The target is a DUF4279 domain-containing protein from Pseudomonadota.

Target sequence: MSYKRSASLTFRGFEVNPEVVQSMVGVDAKLLGEKGSPMKANRSNVWQKSFAKFEIEFADDFPICGMIPALLNHASGLKNLCAIRNRISPEFIEVNLVLPIRSSESQEDGFLEIDTLGELYELRATVGFSFV

Starting nanobody, numbered sequentially along the chain: QVQLQESGGGLVQPGGSLRLSCSASGSIPWLIVLGWYRQALGKQRELVANIYGSGFSEYIDSVKGRFTISRDNAKNMVYLQMNSLKPEDTAVYFCNATDEDYLYESDEYDYWGQGTQVTVSS

Backbone model:
């Protein structure tokens, strides 16, 4: 298995059908999970909270600082995302960056712009980083 | 590869408490969901609690308010604090690490510990 450089936005812990959230965002979700539906085929367990996850993939040389702005634009923009948050009242919003390590010398420095931090604050999203 | 090892099980009276620990070998990526499952004799393994890299946690209804899952990324540890234990909590408890992206369609990152017995009886 090989992870790609990607960014994702997940709304989690809302009561509406996840397909409704997908329709509000206006692009196809990477993954939808409805509370009460099966988690994994070889388990008898169900999702405890509904979620909708939206994802965009990048070339390995795409600047880290640009990933979140591109994700938010892909997912219909900050204004619409905040409106969706207000309508569906999710328990949690998270942004995750997947940053594959391709060699021992790939010590890429990155940063987030002040405007990007402002957008995350306004959306009330947590940011996570996954080095894989 | 990740190897998971549970500890902290044992015999306890109803109303008592136990704290389960799970150590992970190697670094756990943030996207990996850590969880506790349990399997009572003659029953299927069931989810007890999950915790995401962000710290968001979720519980099945029967343990909500009594059990708390937590993770310590610096120590590669996940914990399950179990309070107000009942006889129906008796089971083998398993630590699990799985890739959120593959919860429906992939088993590539789905690691389990060996399990630790929890027995609640007077």
């Amino acid at each position: 298995m090989s992870y790609k450089r990607s960014a994702s936005l997940t709304f989690r812990g809302f009561e509406v059908n996840p397909e409704v959230v997908q329709s509000m965002v206006g692009v196809d979700a990477k993954l939808l999970g409805e509370k009460g539906s099966p988690m994994k085929a070889n388990r008898s367990n169900v999702w405890q909270k509904s979620f909708a996850k939206f994802e965009i993939e990048f070339a390995d040389d795409f600047p880290i600082c640009g990933m979140i702005p591109a994700l938010l634009n892909h997912a219909s923009g900050l204004k619409n995302l905040c409106a969706i948050r207000n309508r569906i009242s999710p328990e949690f919003i998270e942004v995750n960056l997947v940053l594959p390590i391709r060699s021992s010398e790939s010590q890429e420095d990155g940063f987030l712009e002040i405007d990007t931090l402002g957008e995350l604050y306004e959306l009330r999203a947590t940011v996570g980083f996954s080095f894989v | 590869q990740v190897q998971l090892q549970e500890s902290g099980g044992g015999l306890v009276q109803p109303g008592g408490s136990l704290r389960l620990s799970c150590s992970a070998s190697g670094s756990i990526p943030w996207l990996i969901v850590l969880g506790w499952y349990r399997q009572a004799l003659g029953k299927q393994r069931e989810l007890v609690a999950n915790i995401y890299g962000s710290g968001f946690s979720e519980y099945i209804d029967s343990v909500k308010g009594r059990f708390t899952i937590s993770r310590d990324n610096a120590k590669n540890m996940v914990y399950l604090q179990m309070n107000s234990l009942k006889p129906e909590d008796t089971a083998v408890y398993f630590c699990n690490a799985t890739d959120e992206d593959y919860l429906y369609e992939s088993d590539e990152y789905d690691y389990w510990g060996q399990g630790t017995q929890v027995t609640v009886s007077s």

Every structure and binding change below came from computer prediction, and none was measured.

The first design was E58L/D107E. The binder's Glu58, in CDR2, had rested against target Gln48, while Asp107, in CDR3, only grazed target Lys40. The pair was predicted to be harmful, and the starting nanobody remained the current lead. The variant had no reliable binding pose. Leucine may have been a poor neighbour for a polar glutamine, but the two swaps could not be judged separately.

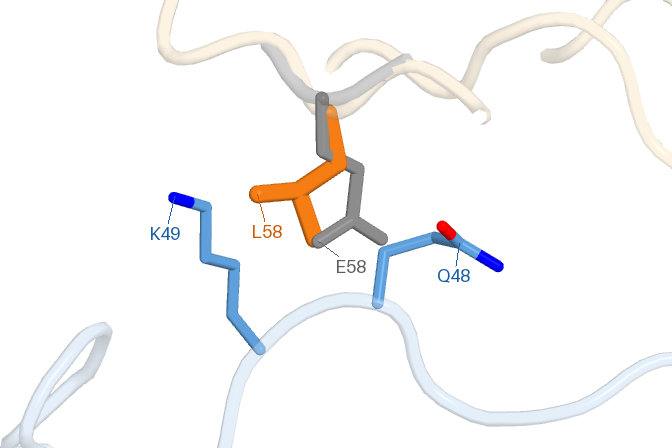
E58L overlaid on the earlier pose near target Gln48 and Lys49, with the old side chain gray, the new one orange and target residues blue. Each close-up shows one of several predicted models, with close polar atoms joined by dashes; a bond that most other predictions lack is treated as absent in the text.

In S54D/E108M, CDR2's Ser54 had sat against target Phe92 and hydrogen-bonded to Glu94. CDR3's Glu108 had touched target Met1 and hydrogen-bonded to its backbone. These swaps were expected to hurt, and the complex became uncertain. Aspartate would plausibly be repelled by Glu94, and methionine could not reproduce the glutamate's hydrogen bond.

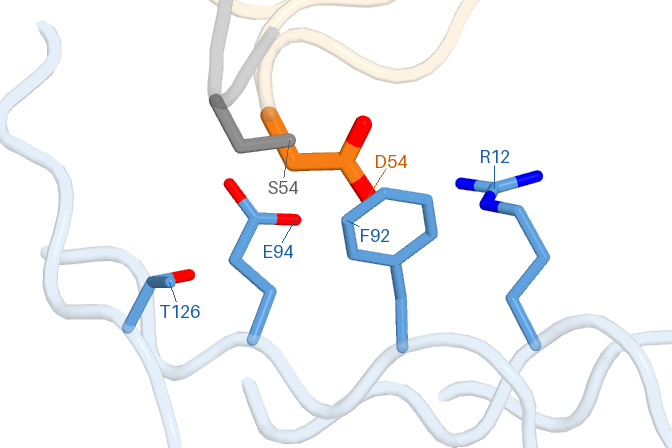
S54D beside target Arg12, Phe92 and Glu94.

L31T/L103R replaced two binder leucines. Leu31, in CDR1, had nestled against target Tyr3, Val98 and Ser130, with a backbone hydrogen bond to Ser130. Leu103, in CDR3, had leaned on target Trp47. The prediction was that this would hurt, and no dependable pose emerged. Both swaps put polar groups where a hydrocarbon side chain had met largely nonpolar surface, so either could have been responsible.

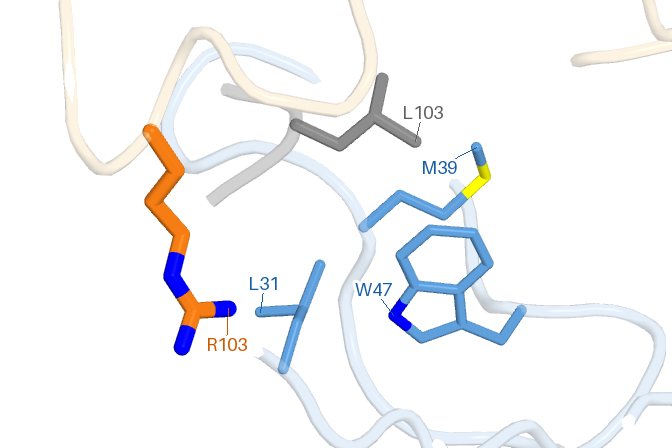
L103R overlaid on the earlier pose near target Leu31, Met39 and Trp47.

N96Y/E100R changed the binder's Asn96, which had only brushed target Arg43, and Glu100, which had formed a salt bridge with target Arg12. This CDR3 pair was predicted to be harmful. Its placement on the target was unclear, but charge reversal was the natural suspect, since an arginine would face another arginine. The bulkier Tyr96 may also have contributed.

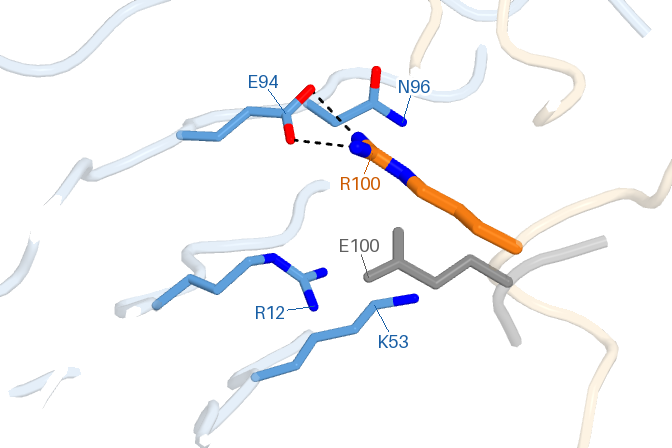
E100R among target Arg12, Lys53, Glu94 and Asn96.

Y52D altered a single CDR2 residue, a tyrosine that had lain against target Arg12. It was expected to hurt, and the prediction gave no trustworthy arrangement. An acid near arginine looks attractive, but aspartate is short, lacks the ring's broad surface and would add negative charge near target Glu94. The large aromatic side chain probably suited this spot better.

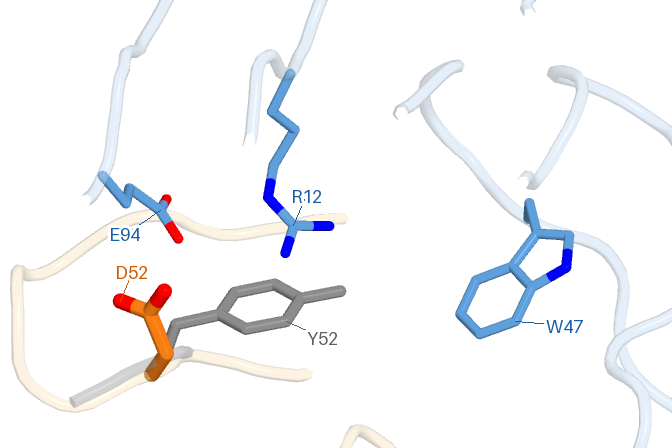
Y52D near target Arg12, Trp47 and Glu94.

Y52H/S54N changed the same tyrosine on target Arg12, along with the serine contacting target Phe92 and Glu94. Together the swaps were predicted to be harmful, again leaving the pose unresolved. Histidine's smaller, more polar ring may have covered Arg12 less well, and asparagine may have been too large for the serine's space.

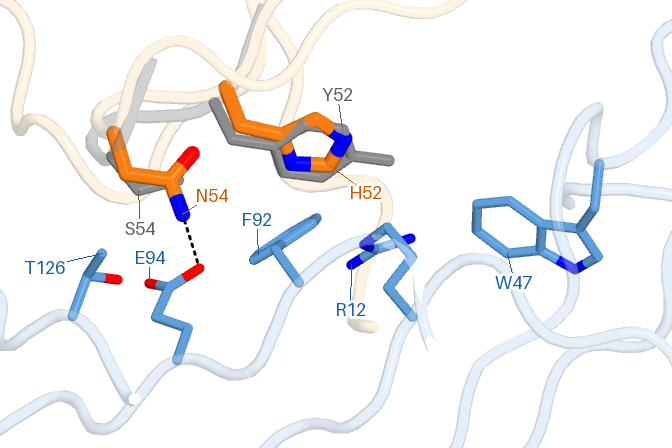
Y52H/S54N with target Arg12, Trp47, Phe92 and Glu94.

D99Y replaced a CDR3 aspartate that had hydrogen-bonded to target Tyr3. The swap was predicted to be harmless, though with no real gain it was not kept. Tyr99 made only glancing contact with Tyr3, while the binder's framework Tyr37 picked up contact with target Asn45. The original hydrogen bond therefore seemed dispensable in this setting.

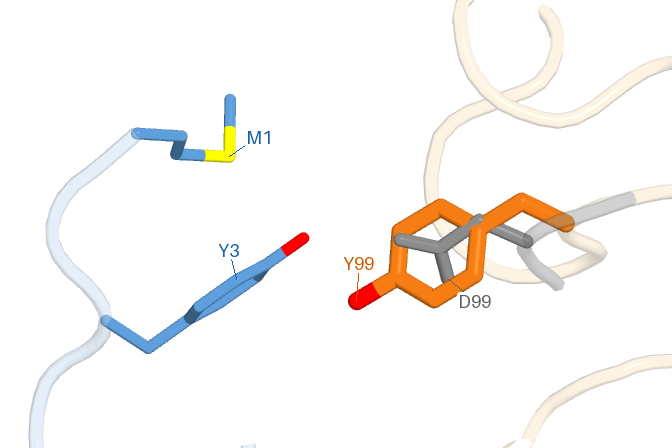
D99Y beside target Met1 and Tyr3.

In W30F/D110S, CDR1's Trp30 had covered target Glu94, Asn96, Gly128 and Ser130, and CDR3's Asp110 had formed salt bridges with target Lys40 and Arg43. This design was expected to help greatly and became the current lead. The pose shifted. Phe30 kept the contacts with Asn96, Gly128 and Ser130, Ser110 had no lasting partner, and the binder's Asp101 gained a salt bridge with target Lys30. A smaller ring, or release from the old salt bridges, may have let the nanobody settle better, but neither swap was tested alone.

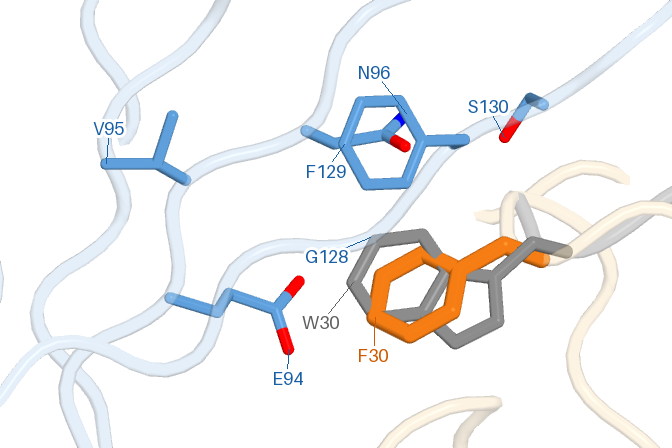
W30F over target Glu94, Asn96, Gly128 and Ser130.

D99M/Y102F changed two CDR3 residues. Asp99 still hydrogen-bonded to target Tyr3, whereas Tyr102 had no consistent target contact in the shifted pose. The combination was predicted to be very harmful, and no convincing complex formed. The contacts did not explain so large a drop, especially since tyrosine had earlier been tolerated at position 99. An effect on the loop's shape was possible.

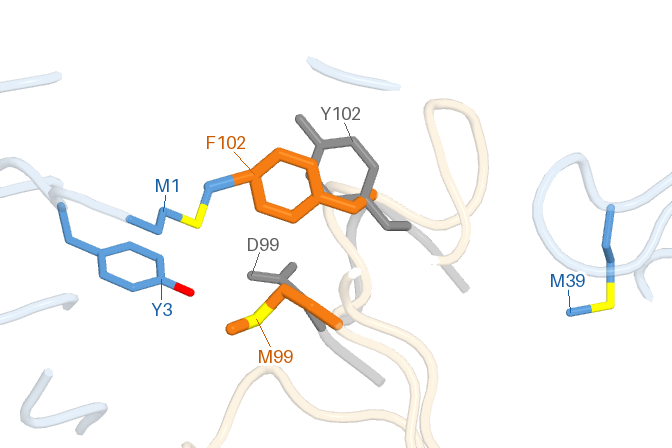
D99M/Y102F near target Met1, Tyr3 and Met39.

F30Y added a hydroxyl to the CDR1 ring lying on target Asn96, Gly128 and Ser130. It was predicted to be helpful, and this design took over as the current lead. Tyr30 retained those contacts, added contact with target Glu94 and Phe129, and hydrogen-bonded to Glu94, while the binder's Ser54 lost its own bond to that glutamate. Tyrosine likely fitted because its ring could lie over the strand surface at Gly128, which has no side chain, while its hydroxyl reached the acid.

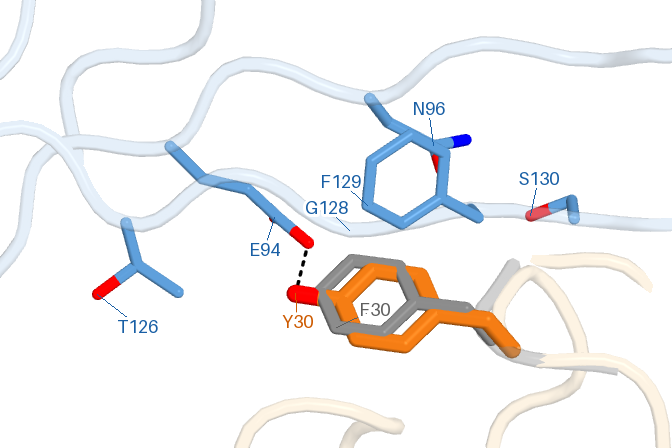
F30Y with target Glu94, Asn96, Gly128, Phe129 and Ser130.

With D99K/S106A, the affected CDR3 residues were Asp99, hydrogen-bonded to target Tyr3, and Ser106, which skimmed target Ala41. These swaps were expected to hurt badly. Lys99 still bonded to Tyr3, and Ala106 had no stable contact. The visible losses were in CDR1, where the binder's Pro29 left target Val132 and its Leu31 lost both the Tyr3 contact and the backbone bond to Ser130. Framework Lys64 also came close to target Lys49, a like charge. Keeping one local bond apparently counted for little once CDR1 was dislodged.

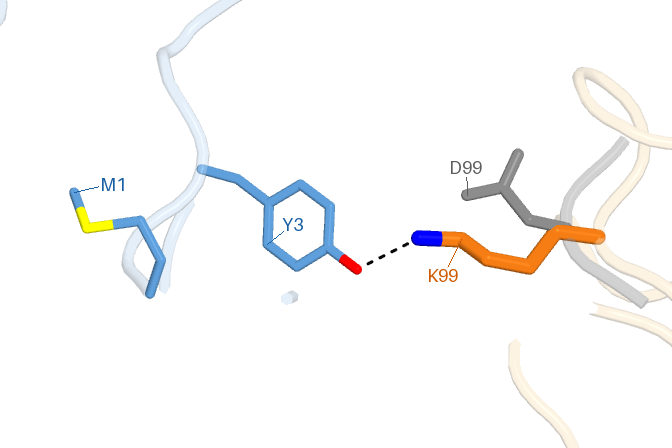
D99K next to target Met1 and Tyr3.

Y30K/Y104L replaced two binder tyrosines. Tyr30 had bonded to target Glu94 and spanned Asn96 and Gly128 through Ser130, while CDR3's Tyr104 had rested on target Met39 and Trp47. A large harmful effect was predicted, with no well-defined pose. Lysine could in principle pair with Glu94, but its flexible chain probably could not substitute for a flat ring. The share due to Leu104 was unknown.

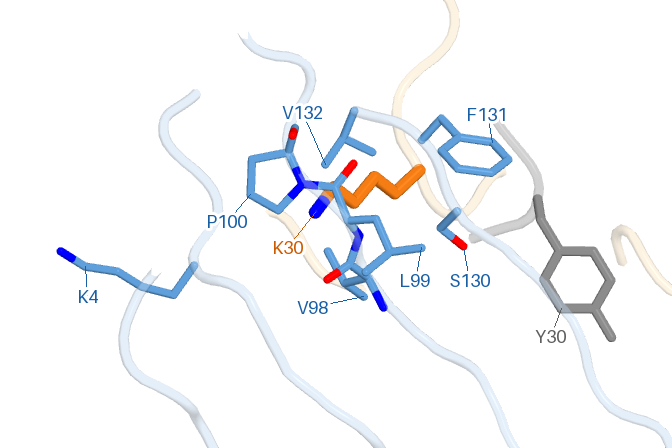
Y30K overlaid on the earlier pose, with target Val98, Ser130, Phe131 and Val132.

In L31A/F56E, the binder's Leu31 had contacted target Tyr3, Val98, Ser130 and Val132, besides its backbone bond to Ser130. CDR2's Phe56 had lain among target Arg12, Lys49, Glu91 and Phe92. The design was expected to hurt considerably. Ala31 kept only a faint touch on Ser130. Glu56 stayed against Arg12 and Phe92 and formed salt bridges with Arg12 and Lys49, but the binder's Tyr52 lost a hydrogen bond to Arg12. The salt bridges, and new contacts from binder Ser57 and Tyr104, seemingly could not repay the loss of the leucine and the ring.

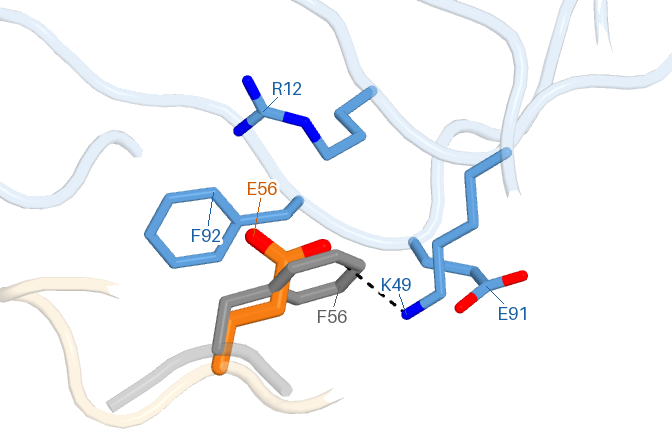
F56E among target Arg12, Lys49, Glu91 and Phe92.

L31V/S54E involved that same binder leucine, set against target Tyr3, Val98, Ser130 and Val132, and Ser54, which still touched target Phe92. The pair was predicted to be strongly harmful, and its binding mode could not be pinned down. Valine may have been too short to fill the leucine's place, while glutamate brought bulk and negative charge near target Glu94.

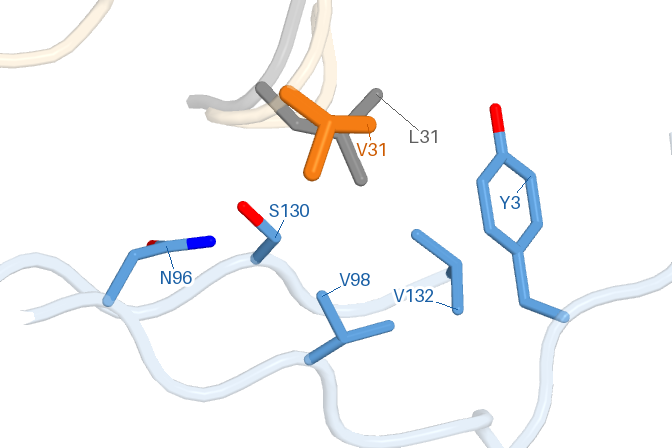
L31V near target Tyr3, Val98, Ser130 and Val132.

F56Y/Y104G changed the CDR2 ring among target Arg12, Lys49, Glu91 and Phe92, and the CDR3 ring on target Met39 and Trp47. This was expected to help, and both swaps were carried into the current lead. Tyr56 stayed on Arg12 and Phe92 and hydrogen-bonded to Glu91. Gly104 made backbone-to-backbone hydrogen bonds with target Lys40 and Ala41, probably because glycine's small size and flexibility let the two loops approach closely. Either change could have supplied the gain.

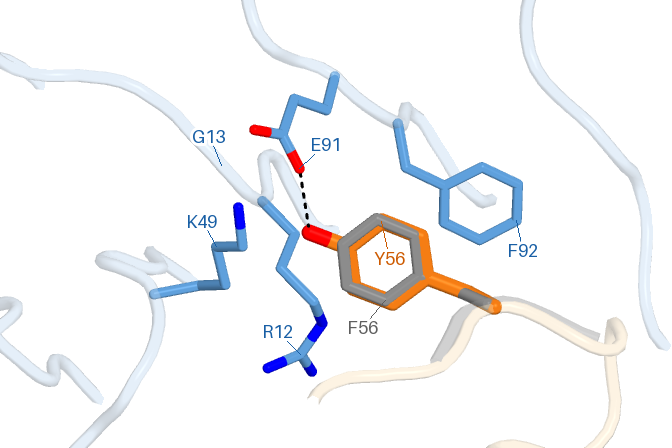
F56Y with target Arg12, Lys49, Glu91 and Phe92.

Y30F/L31I altered neighbouring CDR1 residues: Tyr30, bonded to target Glu94, and Leu31, in contact with target Tyr3, Val98, Ser130 and Val132. The swaps were predicted to be harmful. Phe30 lost the hydrogen bond and the Phe129 contact. Ile31 held on only to Ser130, including the backbone bond, and a new salt bridge from binder Glu100 to target Lys53 did not compensate. The result agreed with the earlier benefit of Tyr30's hydroxyl and suggested that leucine's shape mattered too, since isoleucine is the same size but branches nearer the backbone.

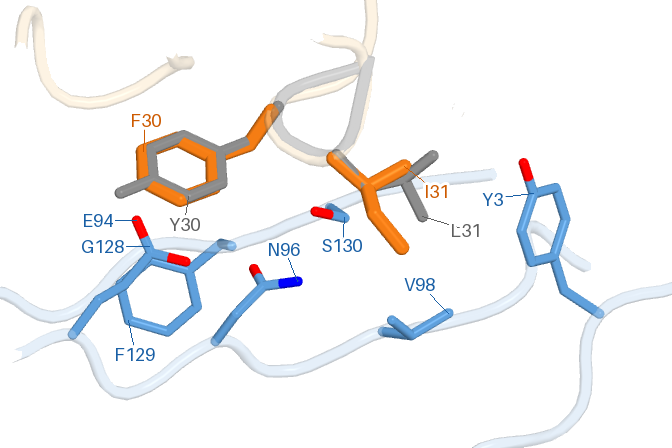
Y30F/L31I with target Tyr3, Glu94, Val98, Phe129 and Ser130.

In Y56F/Y102K, the binder's Tyr56 had lain on target Arg12 and Phe92 and bonded to Glu91, while Tyr102 had touched target Met1. The pair was predicted to be harmless but no better, so the current lead stood. Phe56 traded the hydrogen bond for packing against Glu91 and Lys49. Lys102 found no regular partner, binder Tyr109 left Met1, and framework Gln44 lost its bond to target Ser44. Unless opposing effects cancelled, these contacts and the hydroxyl at position 56 mattered little, which hinted that Gly104 had provided the earlier gain.

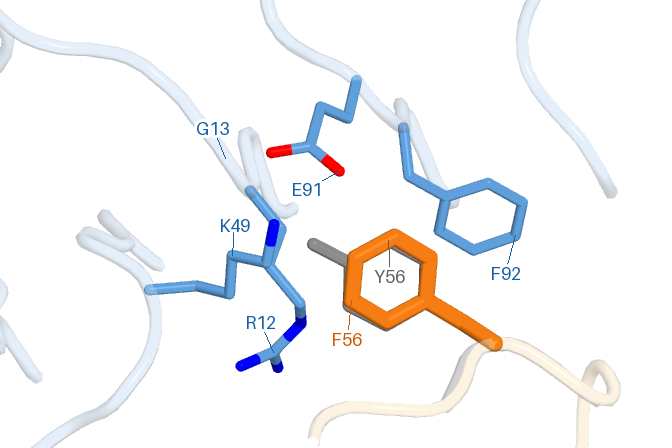
Y56F beside target Arg12, Lys49, Glu91 and Phe92.

The best design overall was the one obtained with F56Y/Y104G, carrying W30Y/F56Y/Y104G/D110S relative to the start. It was predicted to bind far better than the starting nanobody, with a confidently modelled interface.

Final sequence: QVQLQESGGGLVQPGGSLRLSCSASGSIPYLIVLGWYRQALGKQRELVANIYGSGYSEYIDSVKGRFTISRDNAKNMVYLQMNSLKPEDTAVYFCNATDEDYLGESDEYSYWGQGTQVTVSS

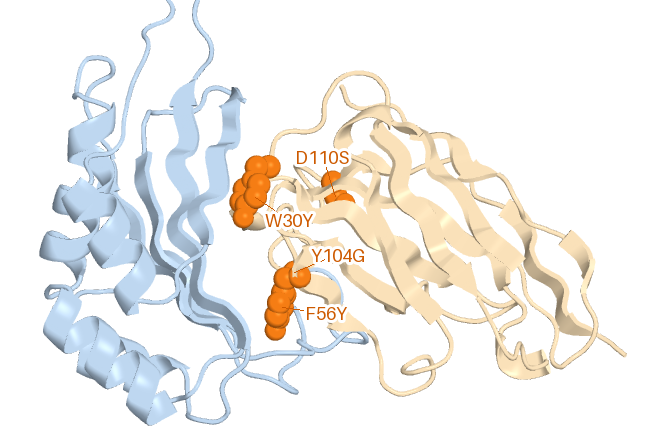
The final complex, with the target pale blue, the binder pale orange and the side chains that differ from the start as orange spheres.

For this target, the predictions favored a CDR1 fitted closely to the exposed strands. Binder position 30 did best as tyrosine, lying over target Asn96 and Gly128 through Ser130 and bonding to Glu94. Position 31 favored leucine, reaching target Tyr3, Val98 and Val132 while its backbone bonded to Ser130. Every replacement of that leucine fared worse, although each came with a second swap.

In CDR2, the predictions favored aromatic rings around target Arg12, with tyrosine at 52 and either tyrosine or phenylalanine at 56, plus a small serine at 54 against target Phe92. In CDR3, the best design kept Glu100 paired with target Arg12, Asp101 with Lys30 and Lys53, and Glu105 with Lys40. It also had Leu103 on target Trp47 and glycine at 104 for backbone pairing, and needed no salt bridge from position 110.

The predictions argued against trading the rings at 30, 52 or 56 for charged side chains, putting acids at 54 near target Glu94, or reversing the charge at 99 or 100, though most of that evidence came from paired swaps. Well-fitted rings and a leucine, supported by hydrogen bonds, appeared to matter more to predicted binding than extra salt bridges.